The target is a thioredoxin domain-containing protein from Rhizopus.

Target sequence: MGRLYFEIMGVLDNDQLQRFVKDERKLALYFTAPGCGLSAAIRSTIYRLSQEYKDIHFLEVDIEYFSDVLDEYGVRTTPTVVFFQDGERLNAIVGPNPYRIYAENIDTIFI

Starting nanobody, numbered sequentially along the chain: QVQLVESGGGLVQAGGSLRLSCAASGSISSINLMGWYRQAPGKERELVAAIFDDGDTDYADSVKGRFTISRDNAKNTVYLQMNSLKPEDTAVYYCNFVAAGPGLPGGEFYEYWGKGTPVTVSS

Folding the sequences together gives this model.
């Protein structure tokens, strides 16, 4: 059976999340909520990005486990992708977007 | 309020074709994403195909090359052309729209689901 689901490493706790943010050279945090249709389509898009941009570490953050983290990262809705470089928060992309929007942002925001 | 209405399902022999349609019966604007999902008895609902407002598409591996998703933004309608149908395509097919809520920047995204249209592919 063909699947569009993919494996992106999930963050299990806030300490782990903060370590990734501080330690990774290029990081993309994919903030998600439990849901059937929306998460599957966007998760497929994020997976495609991770295959094209192998120098960026993509992590999934399930907001049901991390209610306090939303304020820390300024995330008000899901899906939202937030980019970091060397611990510095860069751009965020709010809402369900096609691959092109994410790719254009990636191509311009990392040095 | 807003309801999604699927049509085009039914019974077809293996190798045949069907074209599914889904339209909103109400006012809905700024539809970012339209998709088709399916659920066979005893299985979880799975994404079949999705199409974004810029025309970018994504397909399940099991349907690539056989199914084509398209959208008509003027009619708020999504289509699924299903060719070379196989018995394993038998399922209830659901359409799904994701749209921005009215008025507020950084606001909510709303997800709408159809009631489903059964597709049966006989061997």
């Amino acid at each position: 059976m063909g699947r569009l689901y993919f494996e992106i490493m999930g963050v299990l706790d806030n300490d782990q999340l903060q370590r990734f943010v501080k330690d990774e050279r290029k990081l993309a945090l994919y903030f998600t909520a439990p849901g059937c249709g929306l998460s599957a389509a966007i998760r497929s898009t994020i997976y495609r990005l991770s295959q094209e941009y192998k120098d960026i570490h993509f992590l999934e953050v399930d907001i049901e486990y991390f209610s306090d983290v939303l304020d820390e990262y300024g995330v008000r809705t899901t899906p939202t992708v937030v980019f970091f470089q060397d611990g510095e928060r860069l751009n965020a992309i709010v809402g369900p977007n096609p691959y092109r929007i994410y790719a254009e942002n990636i191509d311009t925001i990392f040095i | 309020q807003v309801q999604l209405v699927e049509s085009g399902g039914g019974l077809v022999q293996a190798g045949g074709s069907l074209r599914l349609s889904c339209a909103a019966s109400g006012s809905i604007s700024s539809i970012n994403l339209m998709g088709w999902y399916r659920q066979a008895p005893g299985k979880e609902r799975e994404l079949v195909a999705a199409i974004f407002d810029d025309g970018d598409t994504d397909y399940a591996d099991s349907v690539k090359g056989r199914f084509t998703i398209s959208r008509d933004n003027a009619k708020n309608t999504v289509y699924l052309q299903m060719n070379s149908l196989k018995p394993e395509d038998t399922a209830v097919y659901y359409c799904n729209f994701v749209a921005a809520g009215p008025g507020l920047p950084g606001g909510e995204f709303y997800e709408y689901w159809g009631k489903g249209t059964p597709v049966t592919v006989s061997s």

All structures and binding outcomes described here come from computation, not from measurement.

## Design 1: Two acidic residues

The first substitutions are D58->Y/E111->M. The binder's D58, in CDR2, hydrogen-bonds to target S44, while E111, in CDR3, lies against target G37 and L38 and hydrogen-bonds to their backbone.

In terms of predicted binding, the pair is neither a gain nor a loss, so the starting sequence remains the incumbent, the best design to date. In a shifted pose, Y58 covers target A40, A41 and S44, but M111 only grazes L38, and the binder's N32 and W113 lose contacts. New packing may offset the losses.

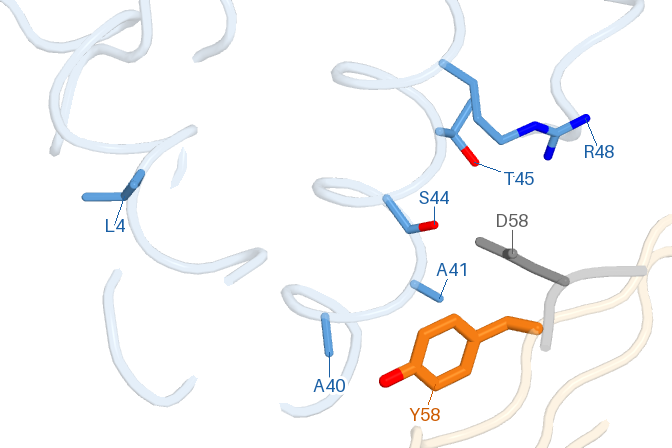
D58->Y near target A40, A41 and S44, with the old side chain gray, the new one orange and target residues blue. Only one of the repeated predictions is pictured each time, with dashes for its possible hydrogen bonds; the text counts only contacts that most of the models share.

## Design 2: Moving aromatic rings

In F52->L/D58->Y/Y110->D, the binder's F52 (CDR2) starts against target I42, N97 and P98, D58 bonds to S44, and Y110 (CDR3) has no stable partner.

The predicted takeaway is that binding improves, and this design becomes the incumbent. L52 keeps only I42, Y58 rests on target A40 and A41, and D110 stays free. The pose shifts: binder N32 trades target P96 for a hydrogen bond to N97, binder L33 reaches P96, and framework L47 replaces Y37 against target G37. Two helical alanines offer a flat bed for a ring, but Y58 brought no net gain in design 1, so the combination probably matters.

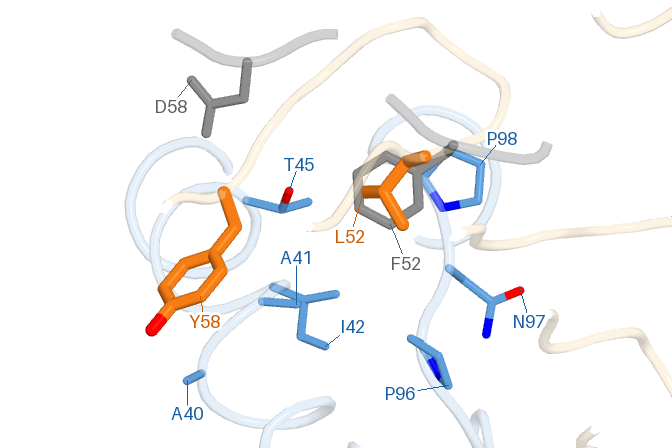
F52->L/D58->Y with target A40, A41, I42, T45 and P96 to P98.

## Design 3: The periphery

S30->N/E111->M changes a CDR1 serine with no lasting contact and a glutamate that now only brushes target L38.

The pair presumably leaves the binder on par with the incumbent in predicted binding, and is not kept. N30 finds no partner. M111 settles against L38, a reasonable hydrophobic match that apparently adds little.

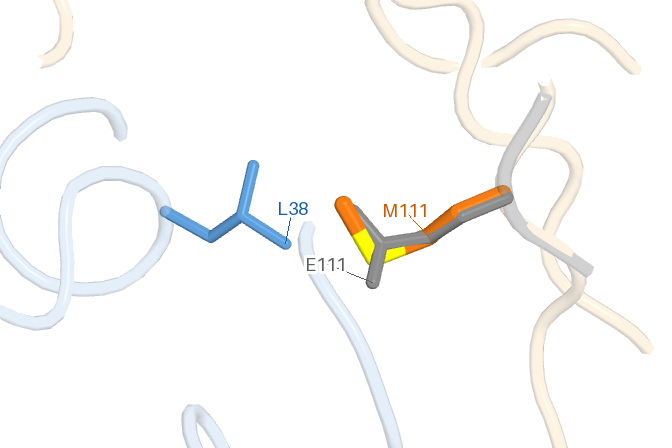
E111->M beside target L38.

## Design 4: A charge and two hydrophobes

D56->Y/V98->L/F109->I replaces a CDR2 aspartate paired with target R48 and two CDR3 residues: V98, against target L38 and P96, and F109, against L38, V94 and G95.

The modeling suggests that these substitutions greatly loosen binding. No reliable pose emerges, so there are no new contacts to read. Reshaping two neighbors of L38 may spoil the fit, although Y56 could equally be responsible.

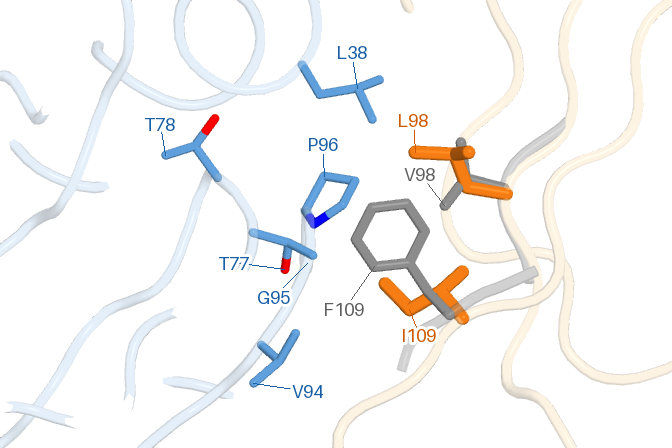
F109->I/V98->L laid onto the earlier pose, near target L38, T77, T78 and V94 to P96.

## Design 5: Along CDR3

A99->G/L104->R/D110->L alters three CDR3 residues, none in steady contact with the target.

In terms of predicted binding, the set neither gains nor loses ground, and the incumbent stays. R104 skims target A92, while G99 and L110 touch nothing consistently. These positions probably tolerate changes of charge and size because they lie outside the interface.

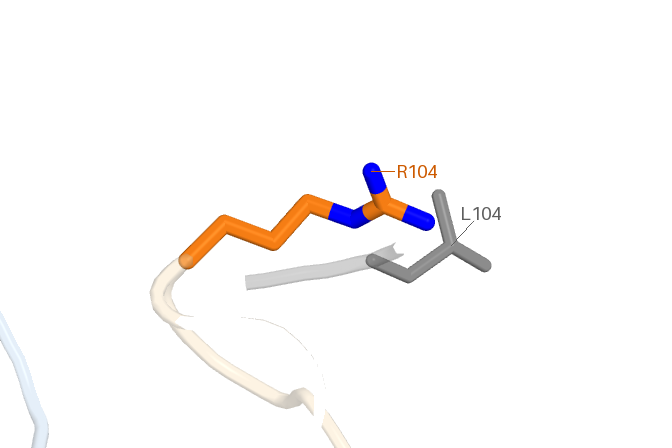
L104->R with the old binder laid onto the new pose and no target residue near enough to draw.

## Design 6: Aromatics in CDR2

L52->W/D56->Y puts rings where the binder's leucine meets target I42 and its aspartate forms the salt bridge to R48.

The computed takeaway is that binding deteriorates sharply, with no dependable pose. Tryptophan may be too large beside I42. However, Y56 also appears in design 4, so neither substitution can be singled out.

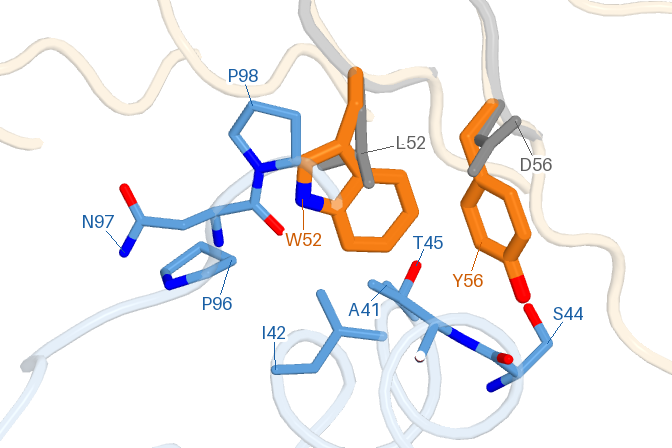
L52->W/D56->Y laid onto the earlier pose, near target A41, I42, S44, T45 and P96 to P98.

## Design 7: Near target L38 and I42

L52->V/N96->S/E111->Y shortens the binder's contact with target I42 and replaces two CDR3 residues at the fringe of target L38.

The substitutions presumably make the binder far inferior to the incumbent in predicted binding. Again the pose is uncertain. Valine may fall short of I42, or tyrosine may crowd L38, but contacts cannot settle the matter.

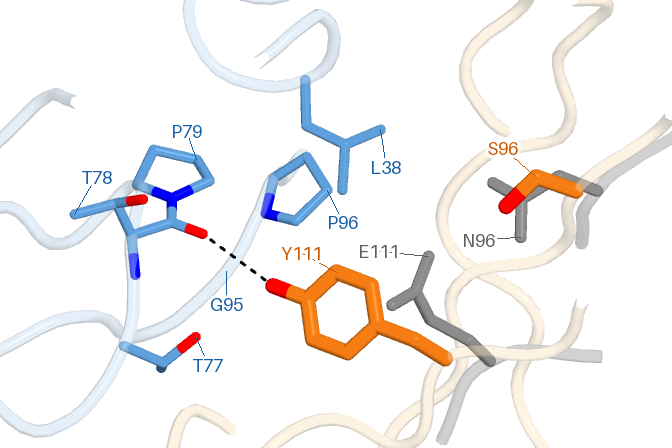
E111->Y/N96->S with target L38, T77 to P79, G95 and P96.

## Design 8: Two loop positions

S30->N/A99->P changes one residue in CDR1 and one in CDR3, neither with a stable target partner.

The modeled complex suggests that the pair tightens binding, making this the new incumbent. Neither new residue touches the target steadily, yet CDR3 engages differently. The backbones of binder G106 and G107 hydrogen-bond to target R76 and T77 respectively, and binder E108 lies against R76, while V98 leaves target L38. Since N30 brought no evident gain in design 3, proline is the likelier cause, perhaps by restricting the loop to a useful shape.

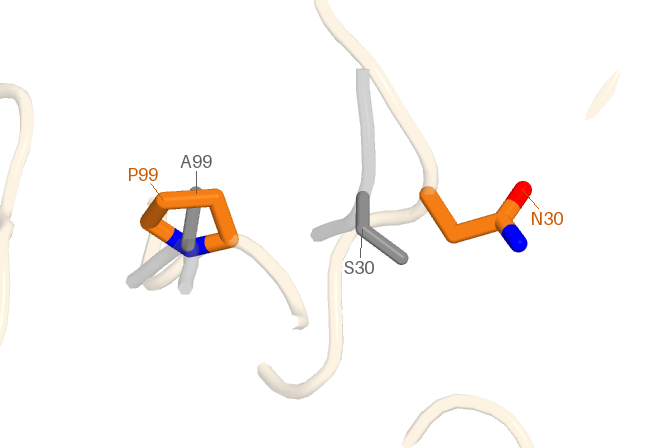
S30->N/A99->P, with no target residue near enough to draw.

## Design 9: The start of CDR2

In A50->V/L52->S/D53->Y, the binder's A50 initially grazes target A41, L52 meets I42, and D53 rests on P98 while pairing with R100.

In terms of predicted binding, this is a step backward from the incumbent. The binder adopts another pose, with V50 on target P96, S52 barely reaching L38 and Y53 unengaged. Removing a hydrophobic contact and a salt bridge together plausibly unseats CDR2.

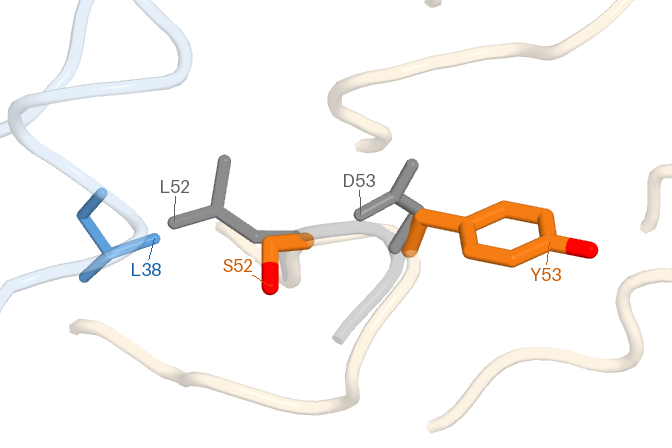
L52->S/D53->Y near target L38, with the old binder laid onto the new pose.

## Design 10: All three loops

L33->Y/D54->Y/F109->I involves the binder's L33 (CDR1), against target L38 and P96; D54 (CDR2), at the edge of P98 and Y99; and F109, now spanning L38, T77, V94, G95 and P96.

The predicted takeaway is that binding deteriorates greatly. Y33 adds target A41, Y54 rests on P98, and binder V98 regains L38. However, I109 misses V94 and P96, and binder G107 and E108 lose target T77. A branched side chain probably cannot cover the surface that a flat ring does, and added contacts elsewhere do not appear to compensate.

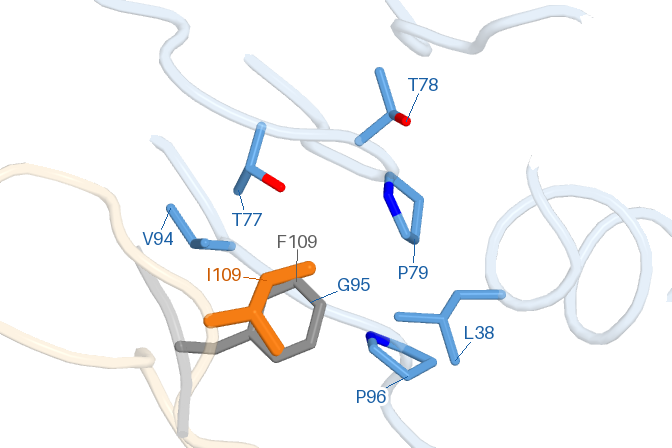
F109->I among target L38, T77 to P79 and V94 to P96.

## Design 11: More polar side chains

L33->T/L52->M/F109->Y changes the binder's leucine on target L38 and P96, its leucine on I42, and the ring spanning L38, T77 and V94 to P96.

The set presumably makes the binder inferior to the incumbent in predicted binding. T33 only brushes its partners, M52 moves to target A41, and Y109 loses L38. Binder G107 and E108 again release target T77. Weaker coverage of the greasy L38 side chain is a plausible cost.

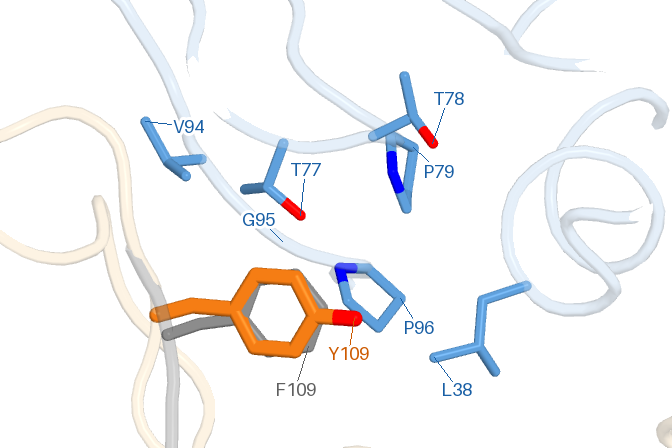
F109->Y among target L38, T77 to P79 and V94 to P96.

## Design 12: Charges in CDR2

D53->L/D54->E/Y58->K replaces the binder's aspartate on target P98 and R100, its neighbor skimming P98 and Y99, and the tyrosine on A40 and A41.

The modeled complex suggests that binding loosens greatly. L53 has no stable partner, E54 pairs with target R48, and K58 still lies on the alanines. Binder D56, V98 and A100 gain contacts with target S44, L38 and P98 respectively. The contacts do not fully explain the decline, though lysine may be a poor substitute for a ring near a target helix that already carries arginine.

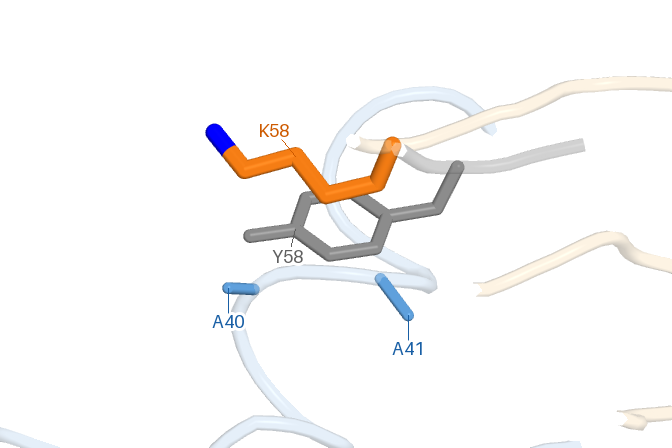
Y58->K beside target A40 and A41.

## Design 13: Relocating negative charge

D56->S/N96->D/G107->E alters the binder's salt bridge to target R48, an asparagine grazing L38, and the glycine whose backbone bonds to T77.

In terms of predicted binding, this is a long step backward. In a different pose, S56 is unengaged, binder D96 lies on target P98, and E107 brushes R48. Glycine permits backbone angles that other residues resist, so replacing it may disrupt the turn beside T77.

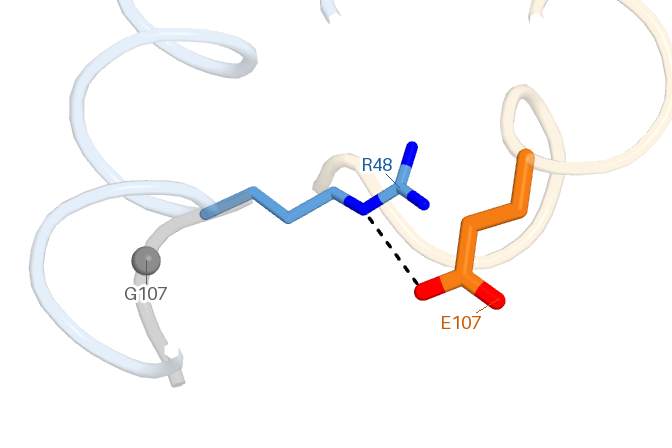
G107->E near target R48, with the old binder laid onto the new pose.

## Design 14: Around the target's prolines

In L33->V/D53->S/V98->I, the binder's L33 starts on target L38 and P96, D53 on P98 and R100, and V98 on P96.

The computed takeaway is that binding deteriorates. V33 keeps only P96, and S53 barely reaches P98. Although I98 adds target L38 and binder L52 gains P98, the salt bridges to target R100 and R48 both vanish. Shorter side chains at 33 and 53 likely give up more than I98 recovers.

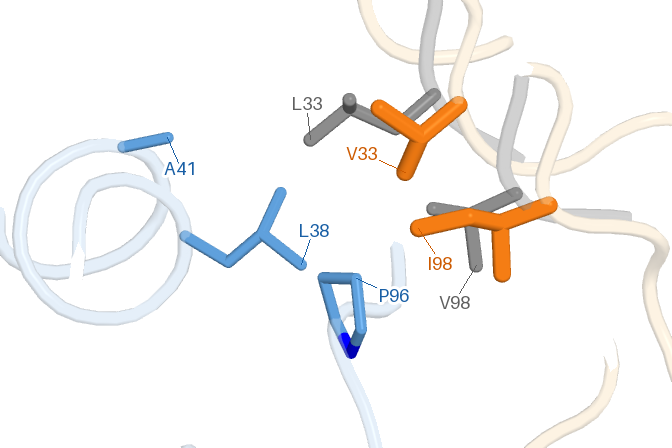
L33->V/V98->I with target L38, A41 and P96.

## Design 15: Two leucines and a glycine

L33->I/L52->M/G107->T changes the binder's contacts with target L38 and P96, with I42, and with T77, respectively.

The substitutions presumably leave the binder far inferior to the incumbent in predicted binding. I33 loses L38, M52 retains I42, and T107 merely skims target R76, T77 and V94. Binder P105 and G106 find target A92 and G74, suggesting a rearranged loop tip that sacrifices the T77 hydrogen bond.

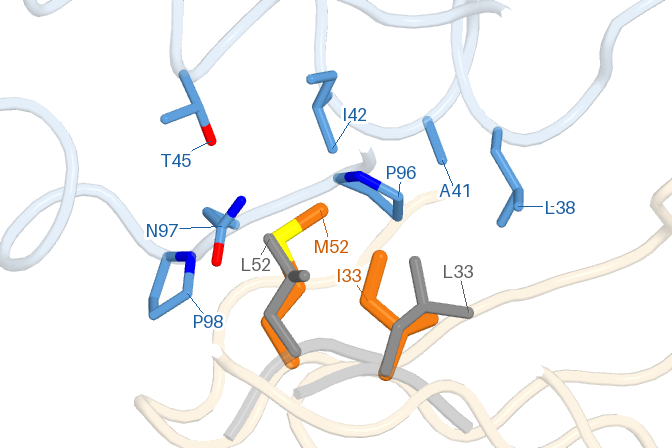
L33->I/L52->M with target L38, A41, I42, T45 and P96 to P98.

## Design 16: Amides and a methyl group

D56->N/Y58->Q/G107->A replaces the binder's partners for target R48, for A40 and A41, and for T77.

The modeled complex suggests that binding loosens markedly. The binder docks differently: N56 grazes target L38, Q58 lies on L38 and P96 and bonds to T77, and A107 is free. Losing supports on both sides of the interface probably undermines the earlier pose.

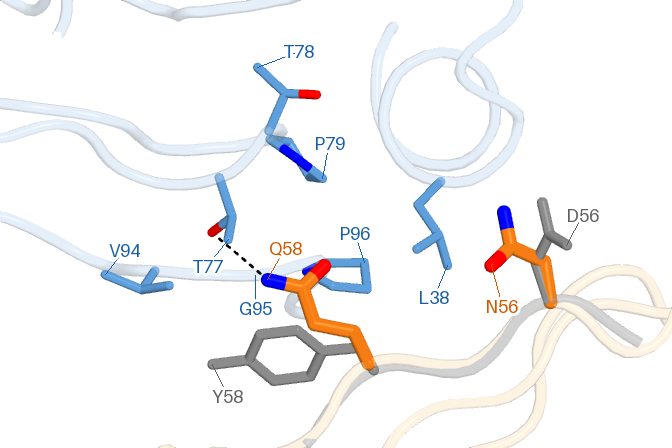
Y58->Q/D56->N near target L38, T77 to P79 and V94 to P96, with the old binder laid onto the new pose.

## Design 17: Charges in CDR3

G107->R/F109->D puts charges in place of the binder's glycine bonded to target T77 and its ring over L38, T77 and V94 to P96.

In terms of predicted binding, the pair is a major step backward. The pose changes, with the R107 backbone bonding to target R48 and D109 unengaged. Burying a carboxylate on a largely nonpolar patch would be costly, which may compound the loss of glycine.

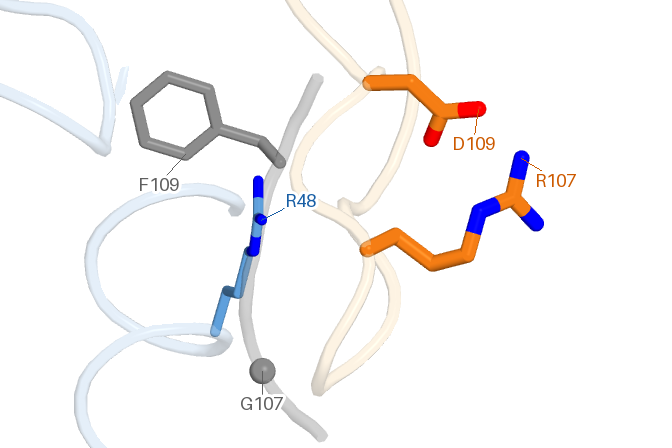
F109->D/G107->R near target R48, with the old binder laid onto the new pose.

## Design 18: Changes of shape

In L33->I/Y58->W/G107->A, the original binder residues contact target L38 and P96, A40 and A41, and T77, respectively.

The predicted takeaway is that binding deteriorates severely. The pose shifts, I33 only grazes target I42 and P96, and W58 and A107 lack steady partners. Binder D56 loses target R48, and E108 loses R76 and T77. Even conservative substitutions seem to disturb the fit, and every replacement of G107 has accompanied a large predicted decline.

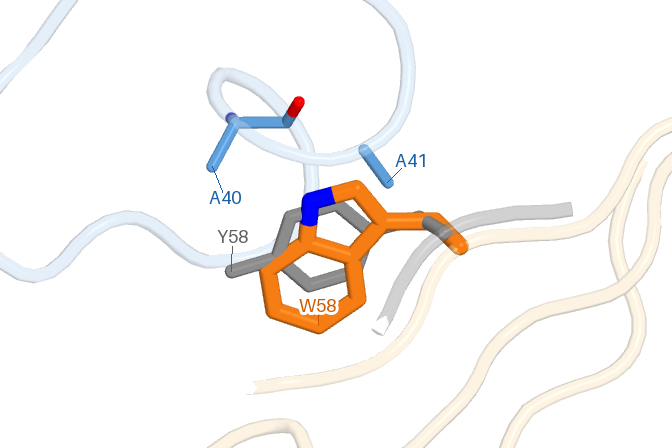
Y58->W beside target A40 and A41.

## Design 19: Two acids and a proline

D56->V/P102->G/E108->Y replaces the binder's aspartate paired with target R48, a CDR3 proline without steady contacts, and the glutamate lying on R76 and T77.

The set presumably makes the binder superior to the incumbent in predicted binding, and is kept. V56 brushes target S44 and T45, G102 skims V94, and Y108 both lies against R76 and hydrogen-bonds to it. Tyrosine suits arginine by offering a ring face and a hydroxyl, although its contribution is not isolated. The R48 salt bridge appears dispensable.

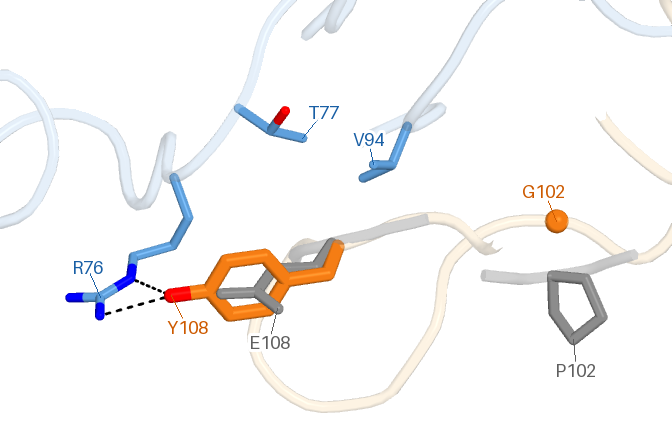
E108->Y/P102->G with target R76, T77 and V94.

## What the predictions favor

Design 19 is the best overall, with a confidently modeled interface and far better predicted binding than the start. It carries S30->N/F52->L/D56->V/D58->Y/A99->P/P102->G/E108->Y/Y110->D.

Final sequence: QVQLVESGGGLVQAGGSLRLSCAASGSISNINLMGWYRQAPGKERELVAAILDDGVTYYADSVKGRFTISRDNAKNTVYLQMNSLKPEDTAVYYCNFVPAGGGLPGGYFDEYWGKGTPVTVSS

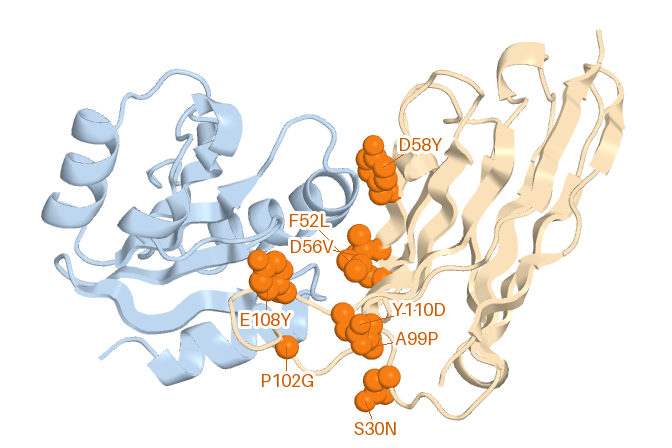
The final complex, with the target pale blue, the binder pale orange and side chains that differ from the start as orange spheres.

The predictions favor hydrophobic coverage of target L38 and V94 to P96, supplied by the binder's F109 and L33, with L47 on target G37 and L38 and V98 on P96. Along the target helix, they favor leucine at binder position 52 for I42 and tyrosine at 58 for A40 and A41. Polar contacts border this core: binder N32 hydrogen-bonds to target P96 and N97, and Y108 to R76, while binder D53 and D54 rest on P98. Proline at 99 and glycine at 107 probably help by shaping CDR3.

The predictions argue against replacing binder G107, L33, D53 or F109, and against tyrosine at 56 or tryptophan at 52 or 58, though each was tested only alongside other substitutions. Positions 30, 104 and 110 appear permissive. Extra contacts or salt bridges alone are a poor guide; this target seems to reward a close nonpolar fit with a well-shaped loop beside it.